Substitutions in a helical minibinder against an integration host factor-like domain

This site asks a binder to satisfy a mixed surface, where clusters of arginine lie near glutamates, small nonpolar side chains and exposed loop backbone. Covering charged and polar groups costs them their water, so the binder has to offer something in return. The target is an integration host factor-like helix-two turn-helix domain-containing protein, and the binder is a 63-residue minibinder.

Target sequence: MSLKPLTDSERTLAREKATAARTVRAELKSRLKSGDITVGEVINGHSSEEAIGRLRVLDLLKALPGVGEKRAAGIMDAVGIASTRRVRGLGIHQRRALVEHLRHHSANSRP

Starting binder: DLLEFIDYQFDIYYEELEIYMERLRKELIAAGVSEKTISRLFERVEEIFHRFYEYVVEELLKQ

Here is the predicted structure of the unmutated complex.
């Protein structure tokens, strides 16, 4: 990598891009809370998107109605997902296990 | 809270890393490195960055 310091303009751009990514994640969390999108749809359909792929699985789960910090951590423990794991870091087996766990143990089951 | 602050800081660090990686990408292309090799290298760099974030958060959660 080039080690030249970033310019003030480049640092400003980085902060703006970070803010934009956080906005994308906030919208996603709102849709999870309302039920407009499922965890399965997010992790299988959107995990390659930079903003969504970088989202922590814990934060994704906490966006579900009725799921707070303790319950989200418990779900991740039960499935065997590290507490800091990001969406893009989920392997195919973990994705499947998480979706299956939510279908059988989630209070928020969709018809 | 502390985790939210760290998360925000790492989002900024990631975007700064992207700028450095793009500078390096241009240099590697000019040096004749294949796009396949460059892509594989940068995928590895991003993986390491995510693991770095995970380590920092894990250590802070022990408090």
């Amino acid at each position: 990598m080039s080690l030249k310091p970033l310019t003030d303009s480049e640092r400003t751009l980085a902060r703006e891009k970070a803010t934009a990514a956080r906005t994308v994640r906030a919208e996603l969390k709102s849709r999870l809370k309302s039920g407009d999108i499922t965890v399965g749809e997010v992790i299988n359909g959107h995990s390659s998107e930079e903003a969504i792929g970088r989202l922590r699985v814990l934060d994704l789960l906490k966006a579900l109605p009725g799921v707070g910090e303790k319950r989200a951590a418990g779900i991740m423990d039960a499935v065997g997902i590290a507490s800091t794991r990001r969406v893009r870091g989920l392997g195919i087996h973990q994705r499947r296990a998480l979706v299956e766990h939510l279908r059988h143990h989630s209070a928020n089951s969709r018809p | 809270d502390l985790l939210e602050f760290i998360d925000y800081q790492f989002d900024i660090y990631y975007e700064e890393l992207e700028i450095y990686m793009e500078r390096l990408r241009k240099e590697l292309i000019a040096a004749g490195v294949s796009e396949k090799t460059i892509s594989r290298l940068f995928e590895r760099v991003e993986e390491i960055f995510h693991r770095f974030y995970e380590y920092v958060v894990e250590e802070l959660l022990k408090q």

Nothing here is measured in a lab: the structures are predicted, and each effect is called from a model's assessment of the interface.

Binder helix 1 runs from target R22 to the target's N-terminal loop, while helix 2 faces target T84, R86 and R88. Each candidate is made from the reference, the best design so far, and compared with it. Substitutions always name binder residues.

The first candidate is E4K+Y14F. E4 forms a salt bridge with target R22, and Y14 lies against target E50 and R54, hydrogen bonding to the glutamate. With E4K+Y14F, the binder is predicted to grip the target about as well as before. K4 only grazes R22, and F14 keeps the ring contacts without the hydrogen bond, so the lost polar contacts appear dispensable. The starting binder remains the reference.

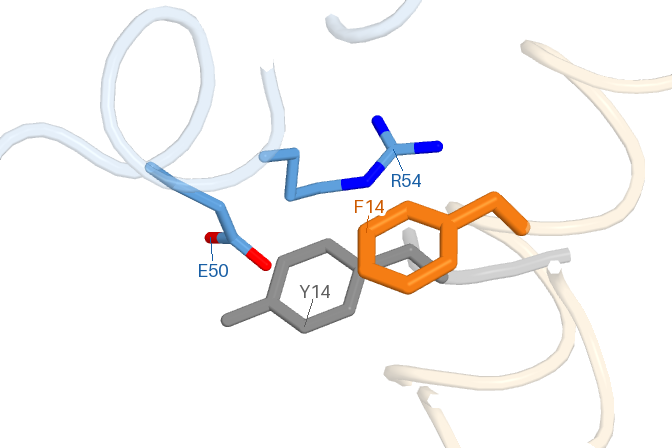
Y14F beside target E50 and R54, with the old side chain gray, the new one orange and target residues blue. Dashes in these pictures mark polar contacts in a single prediction; the discussion ignores those that don't recur across predictions.

In D7T+E54W, the original D7 pairs with target R22 and binder E54 rests on target T84. Modelled binding is on par with the reference, which stays. T7 hydrogen bonds to R22, perhaps standing in for the salt bridge, while W54 merely brushes target D59 and K62.

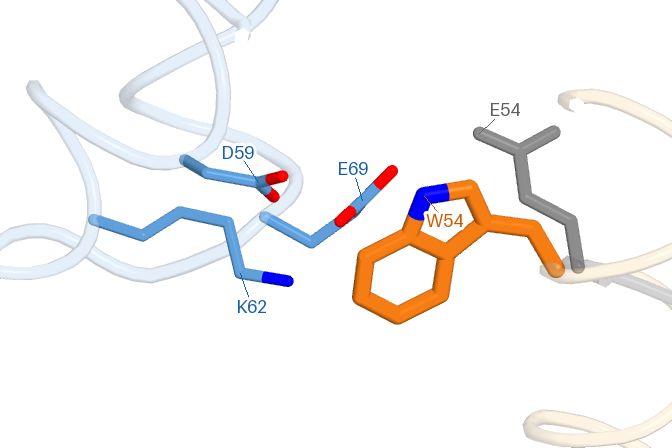
E54W with target D59, K62 and E69, the old binder laid onto the new pose.

D7Y+E18K replaces the same aspartate and a glutamate that sits near the like charge of target E50. Introducing the pair leaves predicted affinity essentially unchanged, and neither is kept. K18 forms a salt bridge with E50, while Y7 hardly reaches target R22. A gain and a loss may cancel, or both may be small.

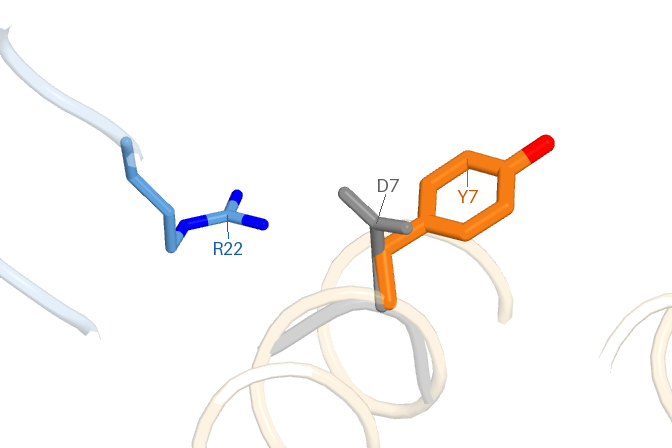
D7Y with target R22, the old binder laid onto the new pose.

Next is I19Y+Y20H. I19 lies against target L6 and E10, while Y20 covers target L3 and L6 and hydrogen bonds to the backbone of target K4. Affinity is estimated to be far lower than that of the reference. Y19 adds contacts with target A14 and K17, but H20 retains only L6, and binder D7 loses target R22. A loosened hold on the loop is a plausible cause, though the larger residue at 19 may share the blame.

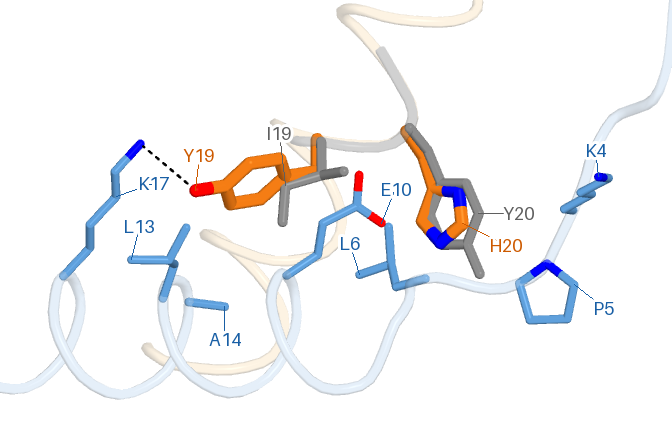
I19Y+Y20H among target K4, L6, E10, A14 and K17.

E18K+H50D changes the glutamate near target E50 and a helix 2 histidine that touches target R54 and hydrogen bonds to target R88. This variant gains predicted affinity and becomes the reference. K18 again pairs with target E50, and D50 forms salt bridges with target R86 and R88, although binder D7 parts from target R22. Better charge matching probably explains the gain. The earlier neutral result with K18 hints at a role for D50, but neither substitution is tested alone.

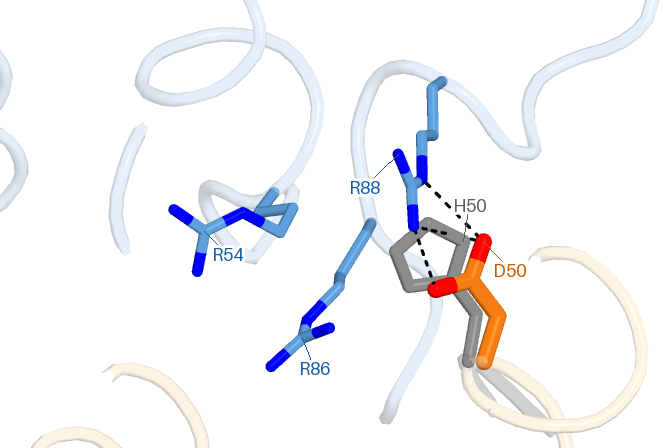
H50D with target R54, R86 and R88.

On this new background, E4Y+I19E replaces a partner of target R22 and the isoleucine against target L6 and E10. With these substitutions, the binder is expected to grip far worse. Y4 still lies on R22, but E19 brings a negative charge close to E10, and binder Y20 shifts its backbone hydrogen bond from target K4 to L6. Since the earlier candidate carrying E4K holds up, the charge at 19 is the likelier cause.

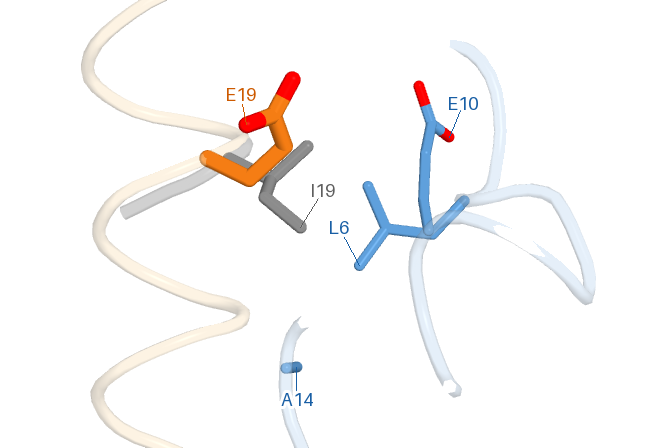
I19E with target L6, E10 and A14.

E15W+I19H alters that isoleucine along with E15, which touches target A14 and K17 and pairs with target R54. Binding is computed to be weaker than that of the reference. Both rings keep much of the old packing, but the salt bridge at 15 goes, as do the links from binder D11, K18 and Y20 to target R22, E50 and K4, respectively. The bulkier side chains may unsettle the seating of helix 1.

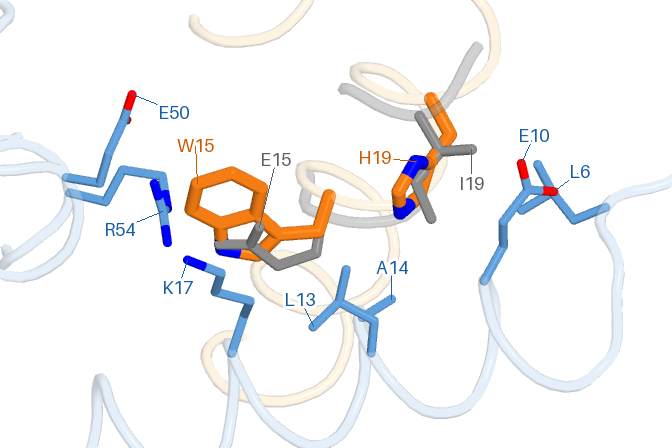
E15W+I19H with target L6, E10, A14, K17 and E50.

In E16Q+E54S, binder E16 starts against target L6, and binder E54 touches target T84 and pairs with R85. Introducing both leaves modelled affinity about the same, so the reference stands. Q16 still meets L6 and S54 hydrogen bonds to T84, suggesting that neither charge is essential.

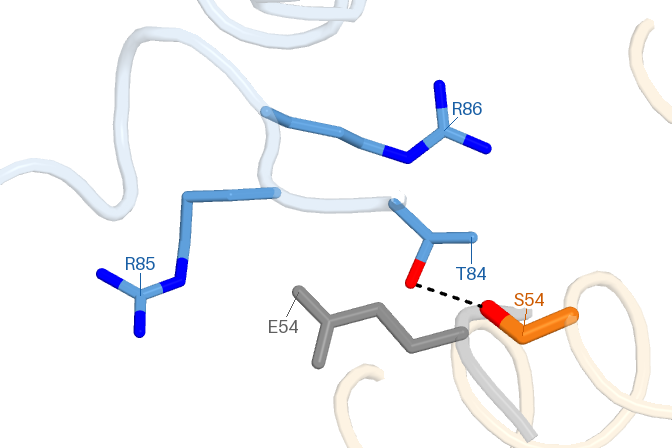
E54S with target T84, R85 and R86.

Y14K+E58D replaces the ring lying on target E50 and R54 and a glutamate hydrogen bonded to target T84. Estimated affinity is far below that of the reference. K14 places a positive charge beside R54, and the shorter D58 has no lasting contact with the target. Trading ring packing for repulsion seems costly, though the loss at 58 may contribute.

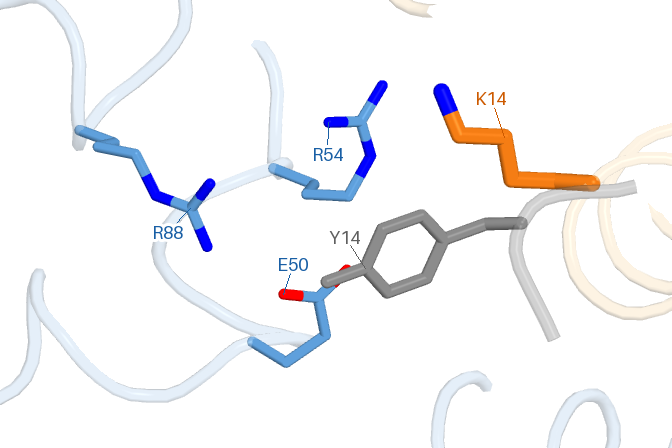
Y14K with target E50, R54 and R88.

K18R+D50M changes the lysine paired with target E50 and the aspartate paired with target R86 and R88. The variant is predicted to lose affinity. R18 preserves its salt bridge, whereas M50 lies against target R54 and R86 without balancing their charge. This points to the value of a carboxylate at binder position 50.

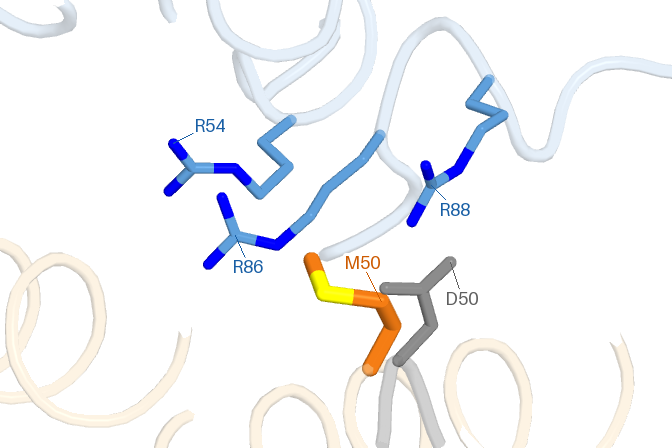
D50M with target R54, R86 and R88.

L3E+L24Y involves binder L3, which touches target R56, and L24, which has no consistent target contact. With this pair, the predicted grip is about the same, and neither is carried forward. E3 forms a salt bridge with R56 and Y24 reaches target S2. Such peripheral contacts may be too exposed to water to add much.

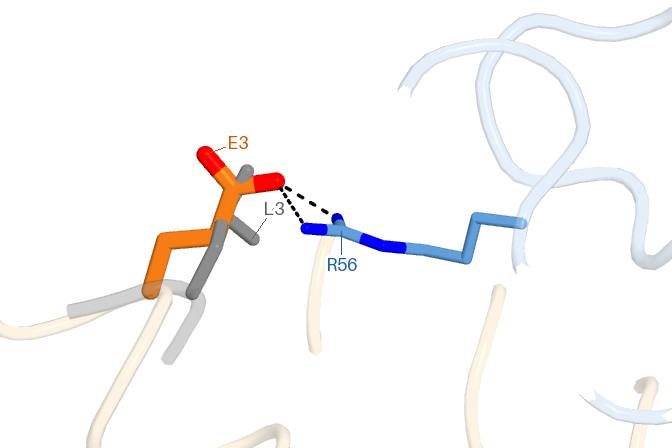
L3E with target R56.

E15G+Y20F replaces the glutamate against target A14, K17 and R54, and the tyrosine bonded to the backbone of target K4. Modelled binding is far weaker than that of the reference. G15 scarcely meets A14, F20 keeps target L6 but lacks the bonding hydroxyl, and binder E4 and D11 lose their salt bridges to target R22. Glycine also tends to destabilize helices, so either substitution could account for the drop.

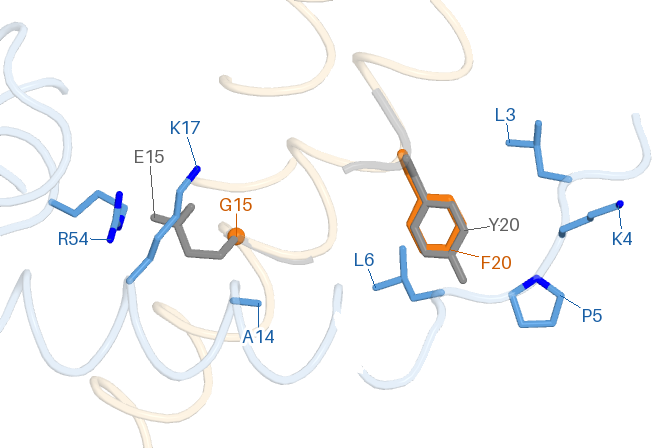
E15G+Y20F with target K4, L6, A14, K17 and R54.

Y53E+V57K falls on helix 2, where Y53 lies against target R56 and R86, hydrogen bonding to the former, and V57 touches target T84. Introducing the pair increases predicted affinity, making this candidate the reference. E53 forms salt bridges with target R54 and R86, binder D50 also engages R54, and binder D7 regains target R22. K57 sits near the like charge of R86, so E53 is the more natural explanation, but their effects are not separated.

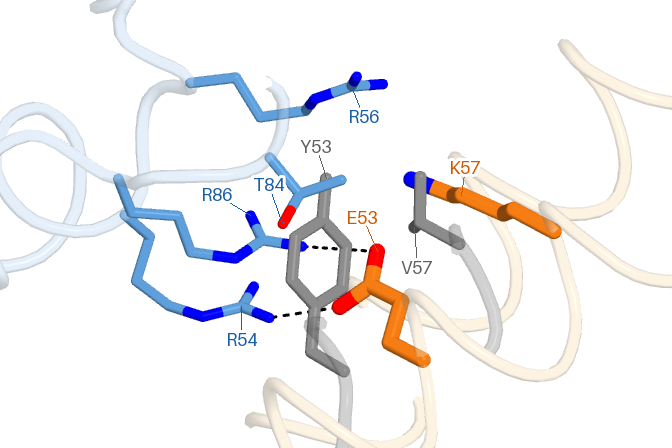
Y53E+V57K with target R54, R56, T84 and R86.

In D7S+E16Q, D7 starts paired with target R22, and E16 touches target L6 and now pairs with target R11. Affinity is estimated to be close to that of the reference, which is retained. S7 only skims R22, and Q16 keeps just the L6 contact. These salt bridges appear to contribute little.

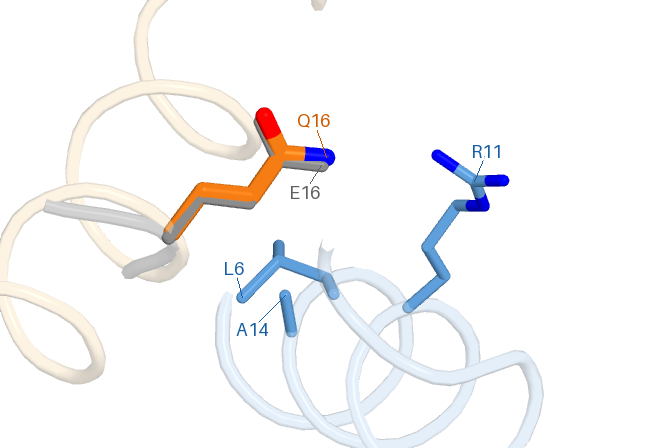
E16Q with target L6, R11 and A14.

D7Y+Y14H changes the aspartate at target R22 and the tyrosine at target E50 and R54. The variant loses affinity in the prediction. Y7 makes little contact with R22, and H14 keeps both neighbors without the hydrogen bond. Phenylalanine also lacks that bond and seems tolerated, so histidine's smaller, more polar ring may be the problem, though a cost from Y7 cannot be excluded.

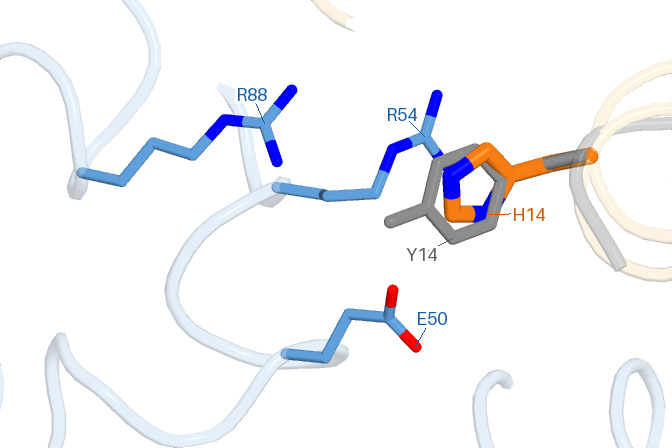
Y14H with target E50, R54 and R88.

D7E+E15K lengthens that aspartate and reverses the charge of E15, which lies on target A14, K17 and A18, near target E50. With these substitutions, the binder is predicted to grip far worse. K15 pairs with E50, but the binder adopts a different pose, with E7 now at target R54. The new contacts look favorable and do not themselves explain the loss, which may reflect disruption of the original fit.

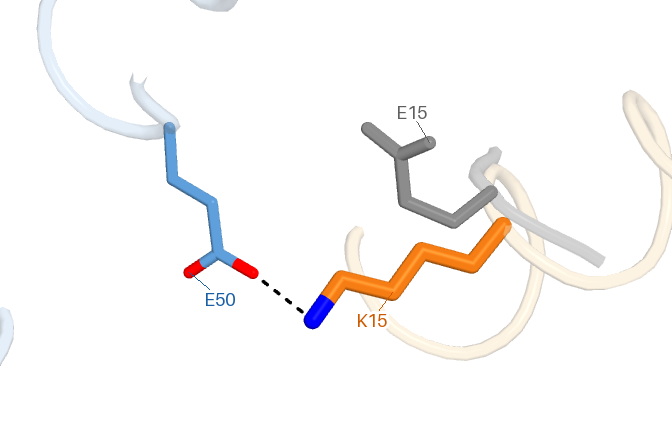
E15K with target E50, the old binder laid onto the new pose.

In E27Q+E54D, E27 initially grazes target M1 and S2, while binder E54 touches target T84 and pairs with R86. Computed binding is on par with the reference, which stays. Q27 makes no stable contact, and D54 keeps the old partners while adding a salt bridge to target R56. Binder E16 loses target R11, so small changes may offset each other.

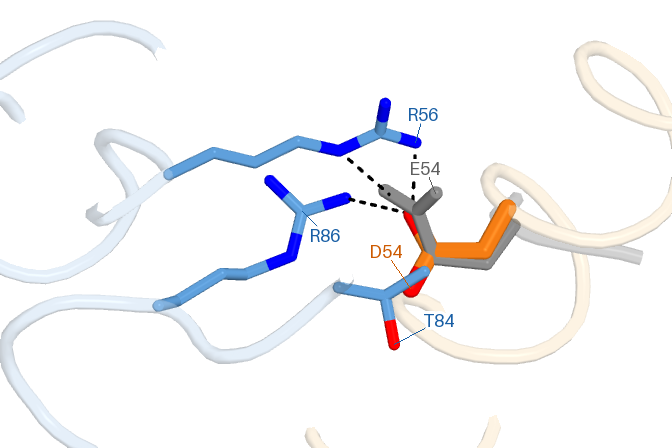
E54D with target R56, T84 and R86.

The best design overall carries E18K+H50D+Y53E+V57K. It is predicted to bind far better than the starting binder, and its interface is modelled with confidence.

Final binder: DLLEFIDYQFDIYYEELKIYMERLRKELIAAGVSEKTISRLFERVEEIFDRFEEYVKEELLKQ

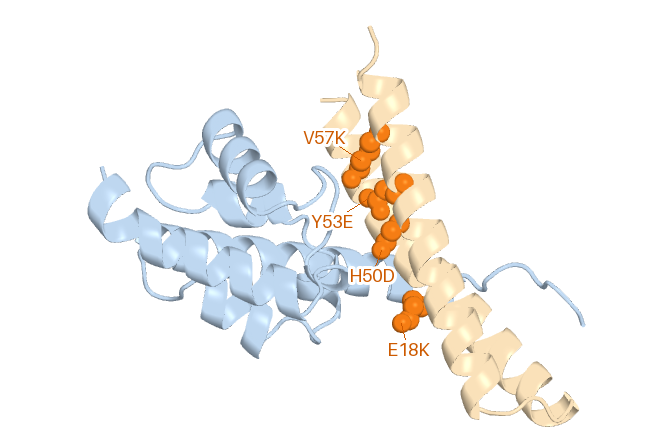
The final complex, with the target pale blue, the binder pale orange and side chains that differ from the start as orange spheres.

The predictions favor a binder that matches the target's local charges while preserving the fit of helix 1, although paired substitutions leave individual contributions uncertain. On helix 2, they favor carboxylates at 50 and 53, alongside E46, facing target R54, R86 and R88. On helix 1, the favored design has a positive residue at 18 for target E50, tyrosine or phenylalanine at 14, glutamate at 15, isoleucine at 19 against target L6, and tyrosine at 20 to reach the loop backbone. Binder D11, among target R22, R25 and R54, and binder R23, at target K4 and E10, also look central but are never varied.

Binder positions 3, 4, 7, 16, 24, 27 and 54 appear more permissive. The predictions disfavor candidates with lysine or histidine at 14, glycine, tryptophan or lysine at 15, an acidic or aromatic residue at 19, loss of the tyrosine at 20, or methionine in place of the aspartate at 50.